How side chains shaped a nanobody interface with a DUF3298 protein

The binder covered a mixed surface on a DUF3298 domain-containing protein from a Bacteroidales bacterium: a stretch of strands, the loops beside them and the side of a helix. It was a nanobody that reached this surface with all three CDR loops. All structures and binding effects described here were predicted by computation, and none was measured in a laboratory.

Target sequence: MSYETVKNYVLDLSSGELMSEGDIFSAGYDLALRPILQNALLEANDVKSIQELEDLGFFGVDEIMPNKNFLITDKGITYTFNKGEYSAYQLQIPQVFIPYPAVRSLLRENSIVSKLFRQQ

Starting nanobody: QVQLVESGGGLVQAGGSLRLSCAASGRTFITYNMGWFRQAQGKEREFVATITADDDSTYYTNSVKGRFTISRDDATNTVYLQMNSLKPEDTAIYYCAARRFGIGRYSTEPSDYNYWGQGTQVTVSS

Structure prediction before any mutation:
């Protein structure tokens, strides 16, 4: 079996260091992001329930966690979940886009992401 | 679940300009990649331009690059195609399309797009 994987890195050009989820989100974000990630997966697959996701070949979505495999953009944050994390290998690699308004309450103040959101 | 309605087509002389609009309905518009396709009589529908949901990145087919500009306004759920320096070969029905966010930042294949408008005719006379 062969498949591709995606690993994303976010570099802070001012410091030269890689950014982590903890640099972006306030404490407790892993549990707070769960319903947001679940909803983003439902929307990305045009279904309305986790059971429907399971019918498509997803698994473990009721326990989904942010996986550090993210990118930040002008308008939001993307997550990529490689095959085998929450989906069967025959599915296209799941990727979701979360607009900043959906995570506004979870963003750290004065982070680079908060500055990007304010510029919108 | 996304409805798309194009407008702004018409007859224009070569060298002229037109601006197409695509009004989208639905709260999820902000999470969709948007595109424009066109179909000349007797030909297959072909890719024109796309704009991404996450950062407004754009990609154009070579024949329109530098002449056409795609843009989006998430506040009004509208996508635009500004068409400058029009040529007779730009004559076609132009379609707005929406694609769910996912791997493959840009897609030029009509089959990758989930929702389509009815089309608006652009005719460029010589």
């Amino acid at each position: 079996m062969s498949y591709e994987t995606v690993k994303n890195y976010v570099l802070d050009l001012s410091s030269g260091e890689l950014m982590s989820e903890g640099d972006i989100f306030s404490a407790g974000y892993d549990l707070a992001l769960r319903p947001i990630l679940q909803n983003a997966l439902l929307e990305a697959n045009d279904v309305k329930s986790i059971q429907e996701l399971e019918d498509l070949g997803f698994f473990g979505v009721d326990e989904i966690m942010p996986n550090k495999n993210f990118l930040i953009t002008d308008k939001g944050i993307t997550y990529t979940f490689n095959k085998g994390e929450y989906s069967a290998y025959q599915l296209q690699i799941p990727q979701v886009f979360i607009p900043y308004p959906a995570v506004r309450s979870l963003l750290r103040e004065n982070s680079i992401v908060s500055k990007l959101f304010r510029q919108q | 679940q996304v409805q798309l309605v194009e407008s702004g087509g018409g007859l224009v002389q070569a060298g002229g300009s037109l601006r197409l609009s695509c009004a989208a309905s639905g709260r999820t518009f902000i999470t969709y990649n948007m595109g424009w396709f066109r179909q000349a009589q007797g030909k297959e529908r072909e890719f024109v331009a796309t704009i991404t949901a996450d950062d407004d990145s754009t990609y154009y087919t070579n024949s329109v690059k530098g002449r056409f500009t795609i843009s989006r306004d998430d506040a009004t759920n509208t996508v635009y195609l500004q068409m400058n320096s029009l040529k007779p070969e730009d004559t076609a029905i132009y379609y707005c399309a929406a694609r769910r966010f996912g791997i493959g930042r840009y897609s030029t294949e009509p089959s990758d797009y989930n929702y389509w408008g009815q089309g608006t005719q652009v005719t460029v006379s010589s």

Residues are numbered sequentially along each chain, without an antibody numbering scheme. Every change was made in the nanobody, and each step was compared with the reference, meaning the best design up to that point.

Step 1. I30L increased predicted affinity. In CDR1, the old isoleucine and the new leucine both packed against target Pro99, while binder Asp54 lost its packing on target Thr73. Leucine branches farther from the backbone and may have fitted the proline ring better, though the contacts showed no clear cause. This design became the reference.

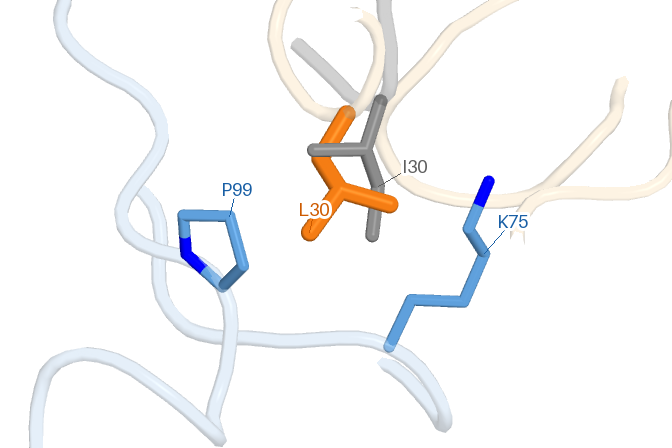
The I30L site with target Lys75 and Pro99, with the old side chain in gray, the new one in orange and target residues in blue. Throughout, dashed lines are the polar contacts of just the one model drawn; some don't hold up in repeat predictions, and the text doesn't count them.

Step 2. With T31M, predicted affinity decreased. Threonine at this CDR1 position had packed on target Pro99, and the longer methionine also reached Ala40 and Glu43 on the target's helix. Contacts shifted elsewhere too: binder Arg27 gained a salt bridge to target Glu43, while binder Ile103 left target Ile93. The wider reach brought no net benefit here, and the change was dropped.

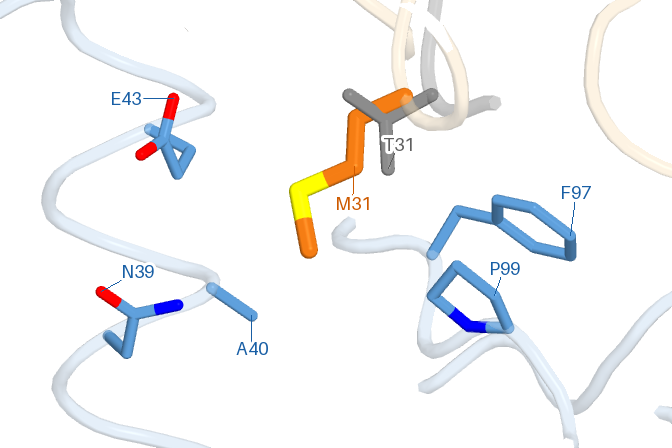
T31M beside target Ala40, Glu43 and Pro99.

Step 3. A53W and D55T together caused a large decrease in predicted affinity. In CDR2, Ala53 had hydrogen-bonded through its backbone to target Lys75, and Asp55 had rested on target Thr73. The variant could not be placed reliably on the target. Tryptophan may have been too bulky for an alanine's space, but the two changes were not tested separately.

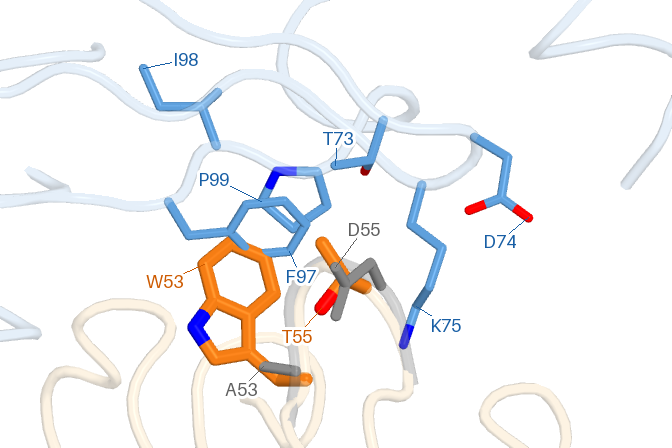
A53W and D55T laid onto the earlier design's pose, near target Thr73, Lys75 and Phe97.

Step 4. Predicted affinity decreased with D54E and D56S in CDR2. Glu54 kept the backbone hydrogen bond to target Thr73 and added backbone bonds to target Asp74 and Lys75. Ser56, however, made only a hydrogen bond to Lys75 where aspartate had made a salt bridge, and binder Ala53 lost its bond to that lysine. Giving up the charge pair was a plausible cost, although either change could have been responsible.

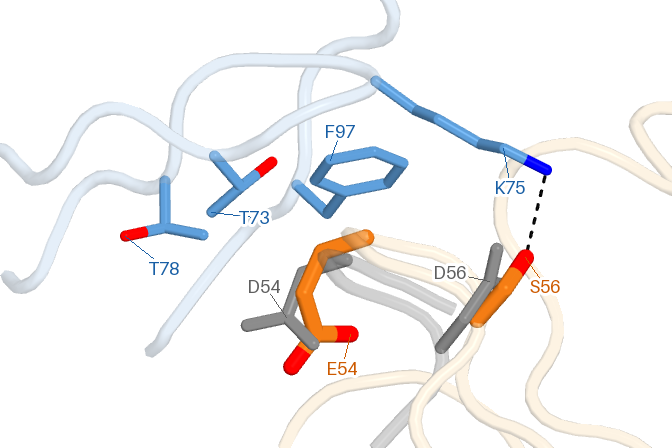
D54E and D56S with target Thr73, Lys75, Thr78 and Phe97.

Step 5. R100P raised predicted affinity. This CDR3 arginine had lain along target Ala44, Asn45 and Asp46, forming a salt bridge with the last, whereas proline touched only Ala44. New hydrogen bonds appeared from binder Asn114 to target Asp46 and from binder Thr31 to target Glu43. Proline restricts the backbone, so it may have steadied the loop while leaving Asp46 to another partner. The reference now carried I30L and R100P.

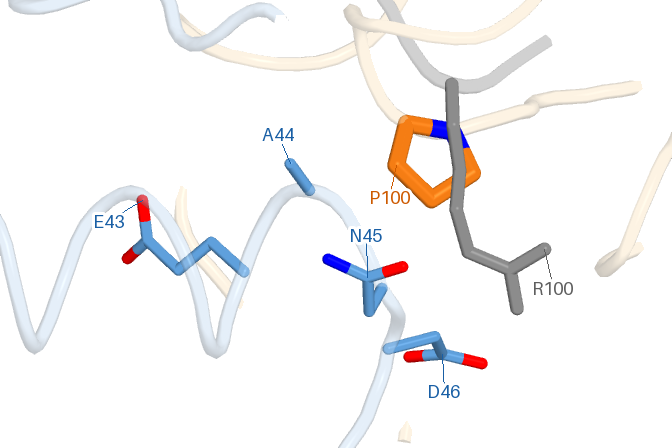
R100P next to target Glu43, Ala44, Asn45 and Asp46.

Step 6. D54L decreased predicted affinity sharply. Asp54 had packed on target Phe97 and made a backbone hydrogen bond to target Thr73, but with leucine the model found no dependable binding arrangement. An aromatic neighbor might seem to invite a hydrophobic residue. Aspartate often stabilizes tight turns, however, and may have been holding CDR2 in shape.

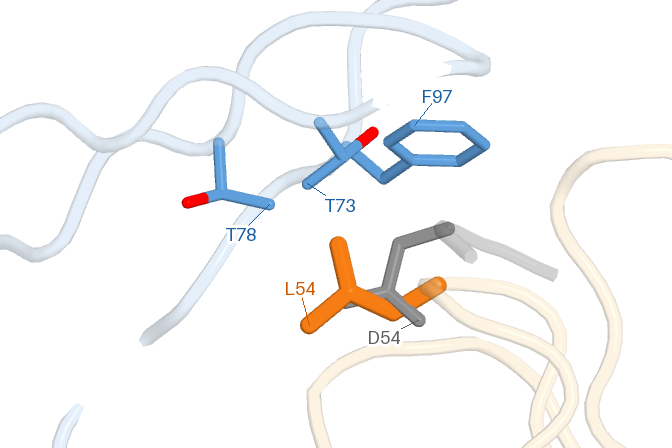
D54L near target Thr73, Thr78 and Phe97.

Step 7. A large decrease in predicted affinity followed D56G. Aspartate had packed against target Lys75 and paired with its charge, while glycine made no lasting contact. Binder Ala53 also lost its bond to the lysine. As in step 4, this suggested that Lys75 needed an acidic partner here, though glycine may also have loosened the loop.

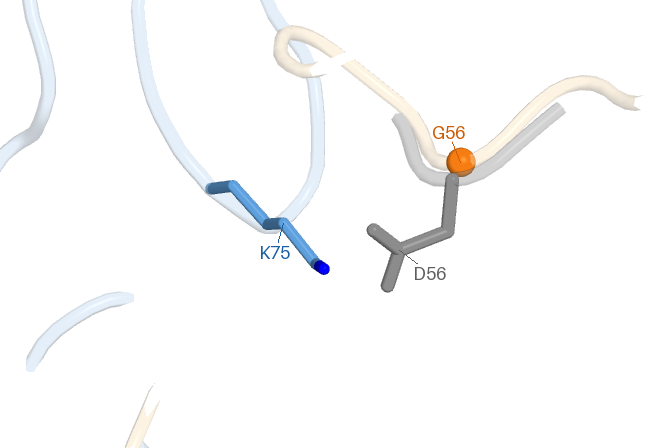
D56G opposite target Lys75.

Step 8. F101Q lowered predicted affinity greatly. The CDR3 phenylalanine had spread across target Thr78, Gln95, Val96 and Phe97 on the strands. Glutamine reached only Phe97, packing on it and hydrogen-bonding to its backbone. The new polar bond apparently could not replace the surface buried by a broad, flat ring.

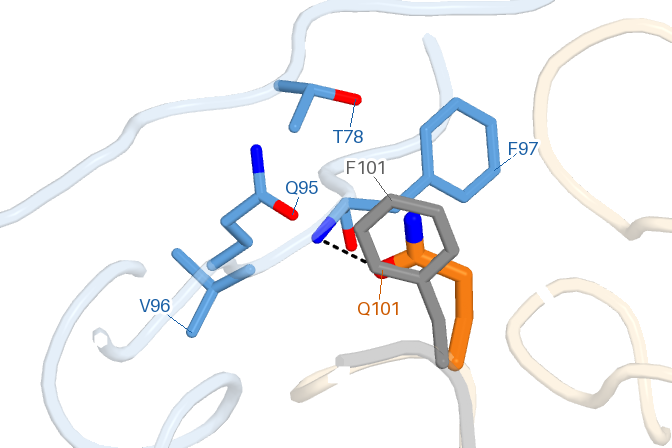
F101Q over target Thr78, Gln95, Val96 and Phe97.

Step 9. Combining T31M with G104N increased predicted affinity. Met31 gave up threonine's hydrogen bond to target Glu43 and packed on target Ala40, Glu43 and Pro99. In CDR3, where glycine had made no stable contact, Asn104 hydrogen-bonded to target Gln92, a natural pairing of two amides. Binder Ile103 also regained its packing on target Gln95. T31M alone had been unfavorable in step 2, but that reference lacked Pro100 and G104N was never tried alone, so the credit belonged to the pair. Both were carried forward.

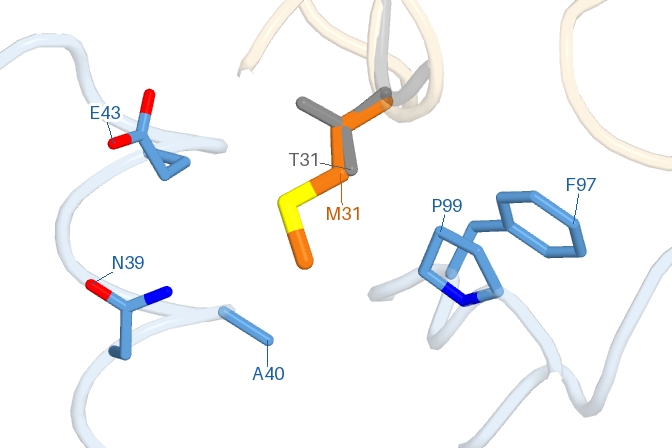
T31M with target Asn39, Ala40, Glu43, Phe97 and Pro99.

Step 10. A53T left predicted affinity essentially unchanged. Like alanine, threonine packed on target Phe97 and bonded through its backbone to target Lys75. The position seemed to have room for a slightly larger side chain without rewarding it, and the reference kept Ala53.

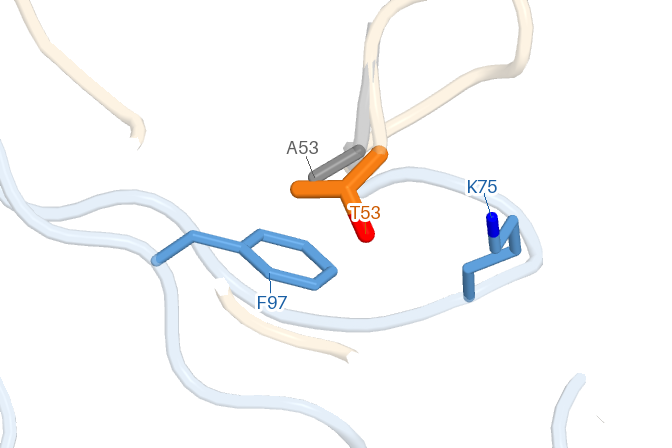
A53T beside target Lys75 and Phe97.

Step 11. G102A with Y115D, both in CDR3, decreased predicted affinity. Gly102 had only grazed target Gln95, and alanine merely brushed Gln92 as well. Tyr115 had packed on and hydrogen-bonded to target Asp46, whereas Asp115 made no persistent contact. Placing one acid near another probably hurt, but the alanine may also have contributed.

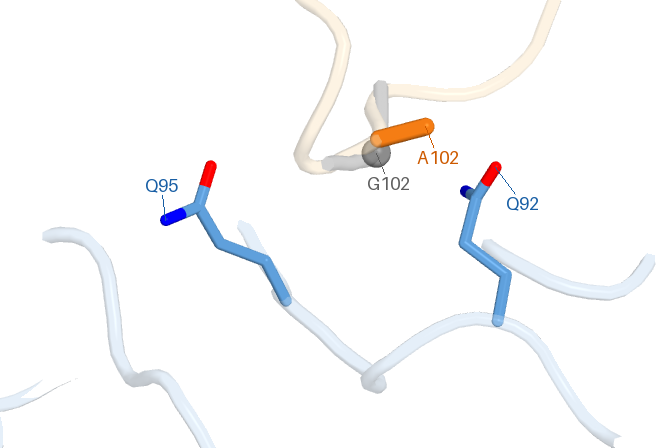
G102A near target Gln92 and Gln95.

Step 12. Predicted affinity fell steeply with P100K and F101L, and the variant had no well-defined position on the target. Pro100 had sat against target Ala44, and Phe101 had covered the strand patch around target Phe97. The pair removed both a backbone restraint and an aromatic ring from CDR3, so their separate costs remained unknown.

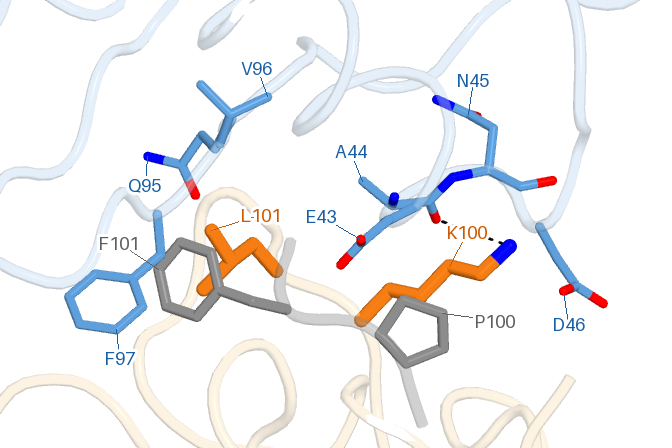
P100K and F101L with target Ala44, Asp46, Gln95, Val96 and Phe97.

Step 13. G102L produced a large decrease in predicted affinity. Leucine made only glancing contact with target Gln92, as glycine had with Gln95, and binder Asn104 lost its hydrogen bond to Gln92. Together with step 11, this suggested that glycine served the shape of CDR3, perhaps by permitting a bend that other residues resist.

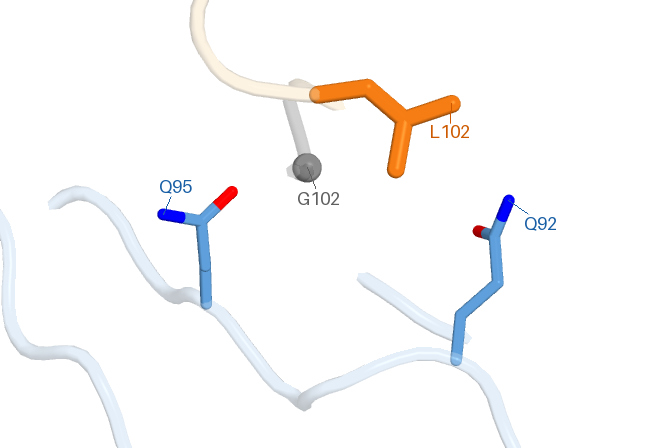
G102L near target Gln92 and Gln95.

Step 14. F101V also decreased predicted affinity by a wide margin. Valine touched target Phe97 but lost the ring's contacts with Thr78, Gln95 and Val96. Binder Asn104 and Asn114 lost their hydrogen bonds to target Gln92 and Asp46, respectively. Hydrophobic character alone was evidently insufficient, and the ring's size and shape probably mattered.

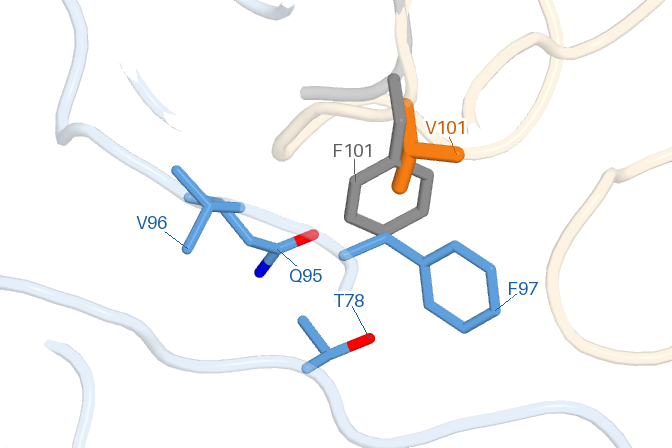
F101V over target Thr78, Gln95, Val96 and Phe97.

Step 15. With D54V, predicted affinity dropped heavily. Valine retained aspartate's contacts with target Thr73 and Phe97, and even added packing on Thr73 and a backbone bond to Lys75. Farther away, binder Asn104 lost its bond to target Gln92. The local contacts did not explain so large a loss, which again hinted at a structural role for aspartate.

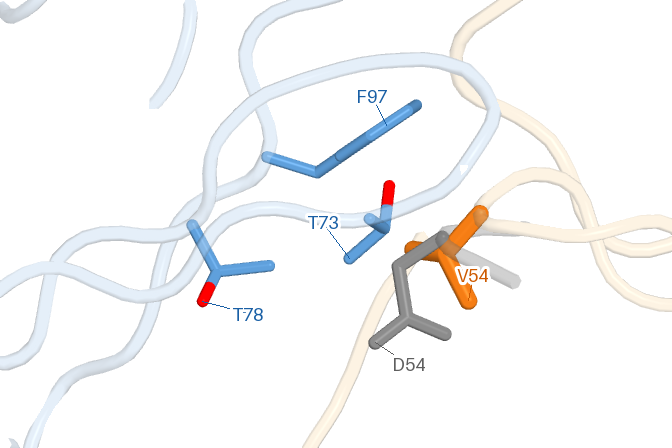
D54V near target Thr73, Thr78 and Phe97.

Step 16. D54F led to a steep decrease in predicted affinity. Aspartate had fitted against target Thr73 and Phe97, but the phenylalanine variant gave no trustworthy complex. Despite the chance to stack with Phe97, the ring may have crowded the site or disturbed the CDR2 turn.

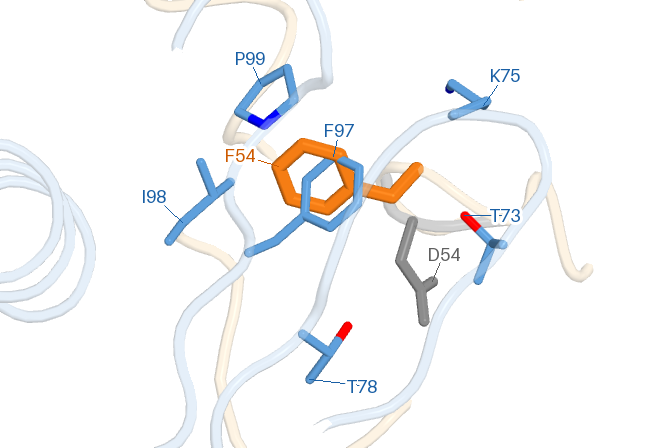
D54F laid onto the earlier design's pose, near target Thr73, Lys75, Thr78 and Phe97.

Step 17. D54L paired with I103V decreased predicted affinity greatly. Asp54 had contacted target Thr73 and Phe97, and Ile103 in CDR3 had packed on target Gln95, but the variant's placement was too uncertain to assign new contacts. D54L alone had done the same to an earlier reference in step 6, so little could be learned about Val103.

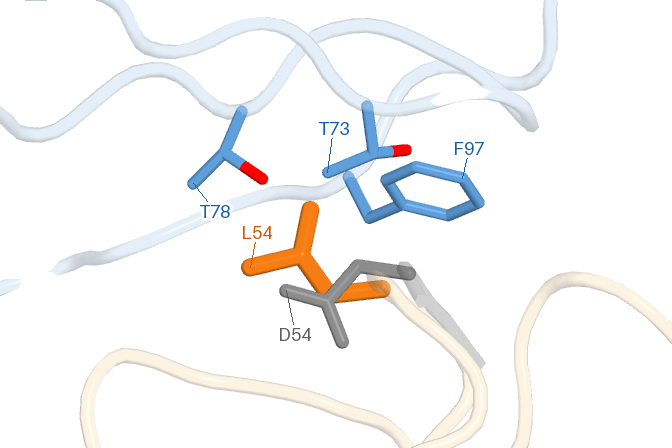
D54L laid onto the earlier design's pose, with target Thr73, Thr78 and Phe97.

Step 18. D54E with D55T decreased predicted affinity. Glu54 kept aspartate's contacts and added packing on target Thr73 and Thr78, while Thr55 rested on Thr73 as Asp55 had. Binder Asn104 lost its bond to target Gln92. Both glutamate variants lost less than those with hydrophobic residues at 54, suggesting that an acid was better tolerated, although each carried a second change.

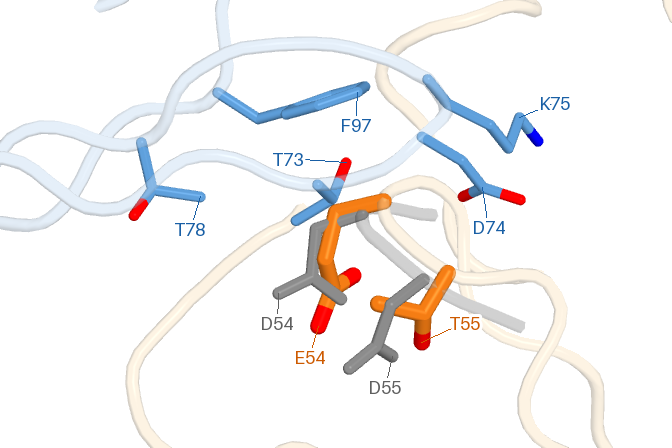
D54E and D55T with target Thr73, Asp74, Lys75, Thr78 and Phe97.

The best design overall was the reference from step 9, carrying I30L, T31M, R100P and G104N. Its interface was modelled with confidence, and its predicted affinity was far higher than that of the starting nanobody.

Final nanobody: QVQLVESGGGLVQAGGSLRLSCAASGRTFLMYNMGWFRQAQGKEREFVATITADDDSTYYTNSVKGRFTISRDDATNTVYLQMNSLKPEDTAIYYCAARPFGINRYSTEPSDYNYWGQGTQVTVSS

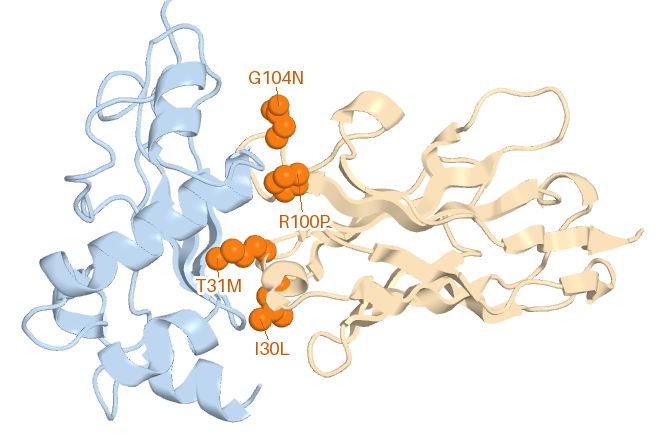
The final complex, with the target in pale blue, the binder in pale orange and the side chains that differ from the start as orange spheres.

For this target, the predictions favored a broad aromatic ring at binder position 101, covering the strands around target Gln95 to Phe97. They favored proline before it and glycine after it, probably to shape CDR3. In CDR2 they favored Asp54 beside target Thr73 and Phe97, Asp56 paired with target Lys75, and a small residue at 53.

Around that core, they favored binder Leu30 against target Pro99, and Met31 on the target's helix when accompanied by Asn104 bonding to target Gln92. Neutral hydrogen-bonding side chains, binder Asn114 and Tyr115, served target Asp46. The changes to avoid were hydrophobic residues at 54, loss of the acid at 56, smaller or polar replacements at 101, bulk at 102 and, less certainly, bulk at 53 or an acid at 115.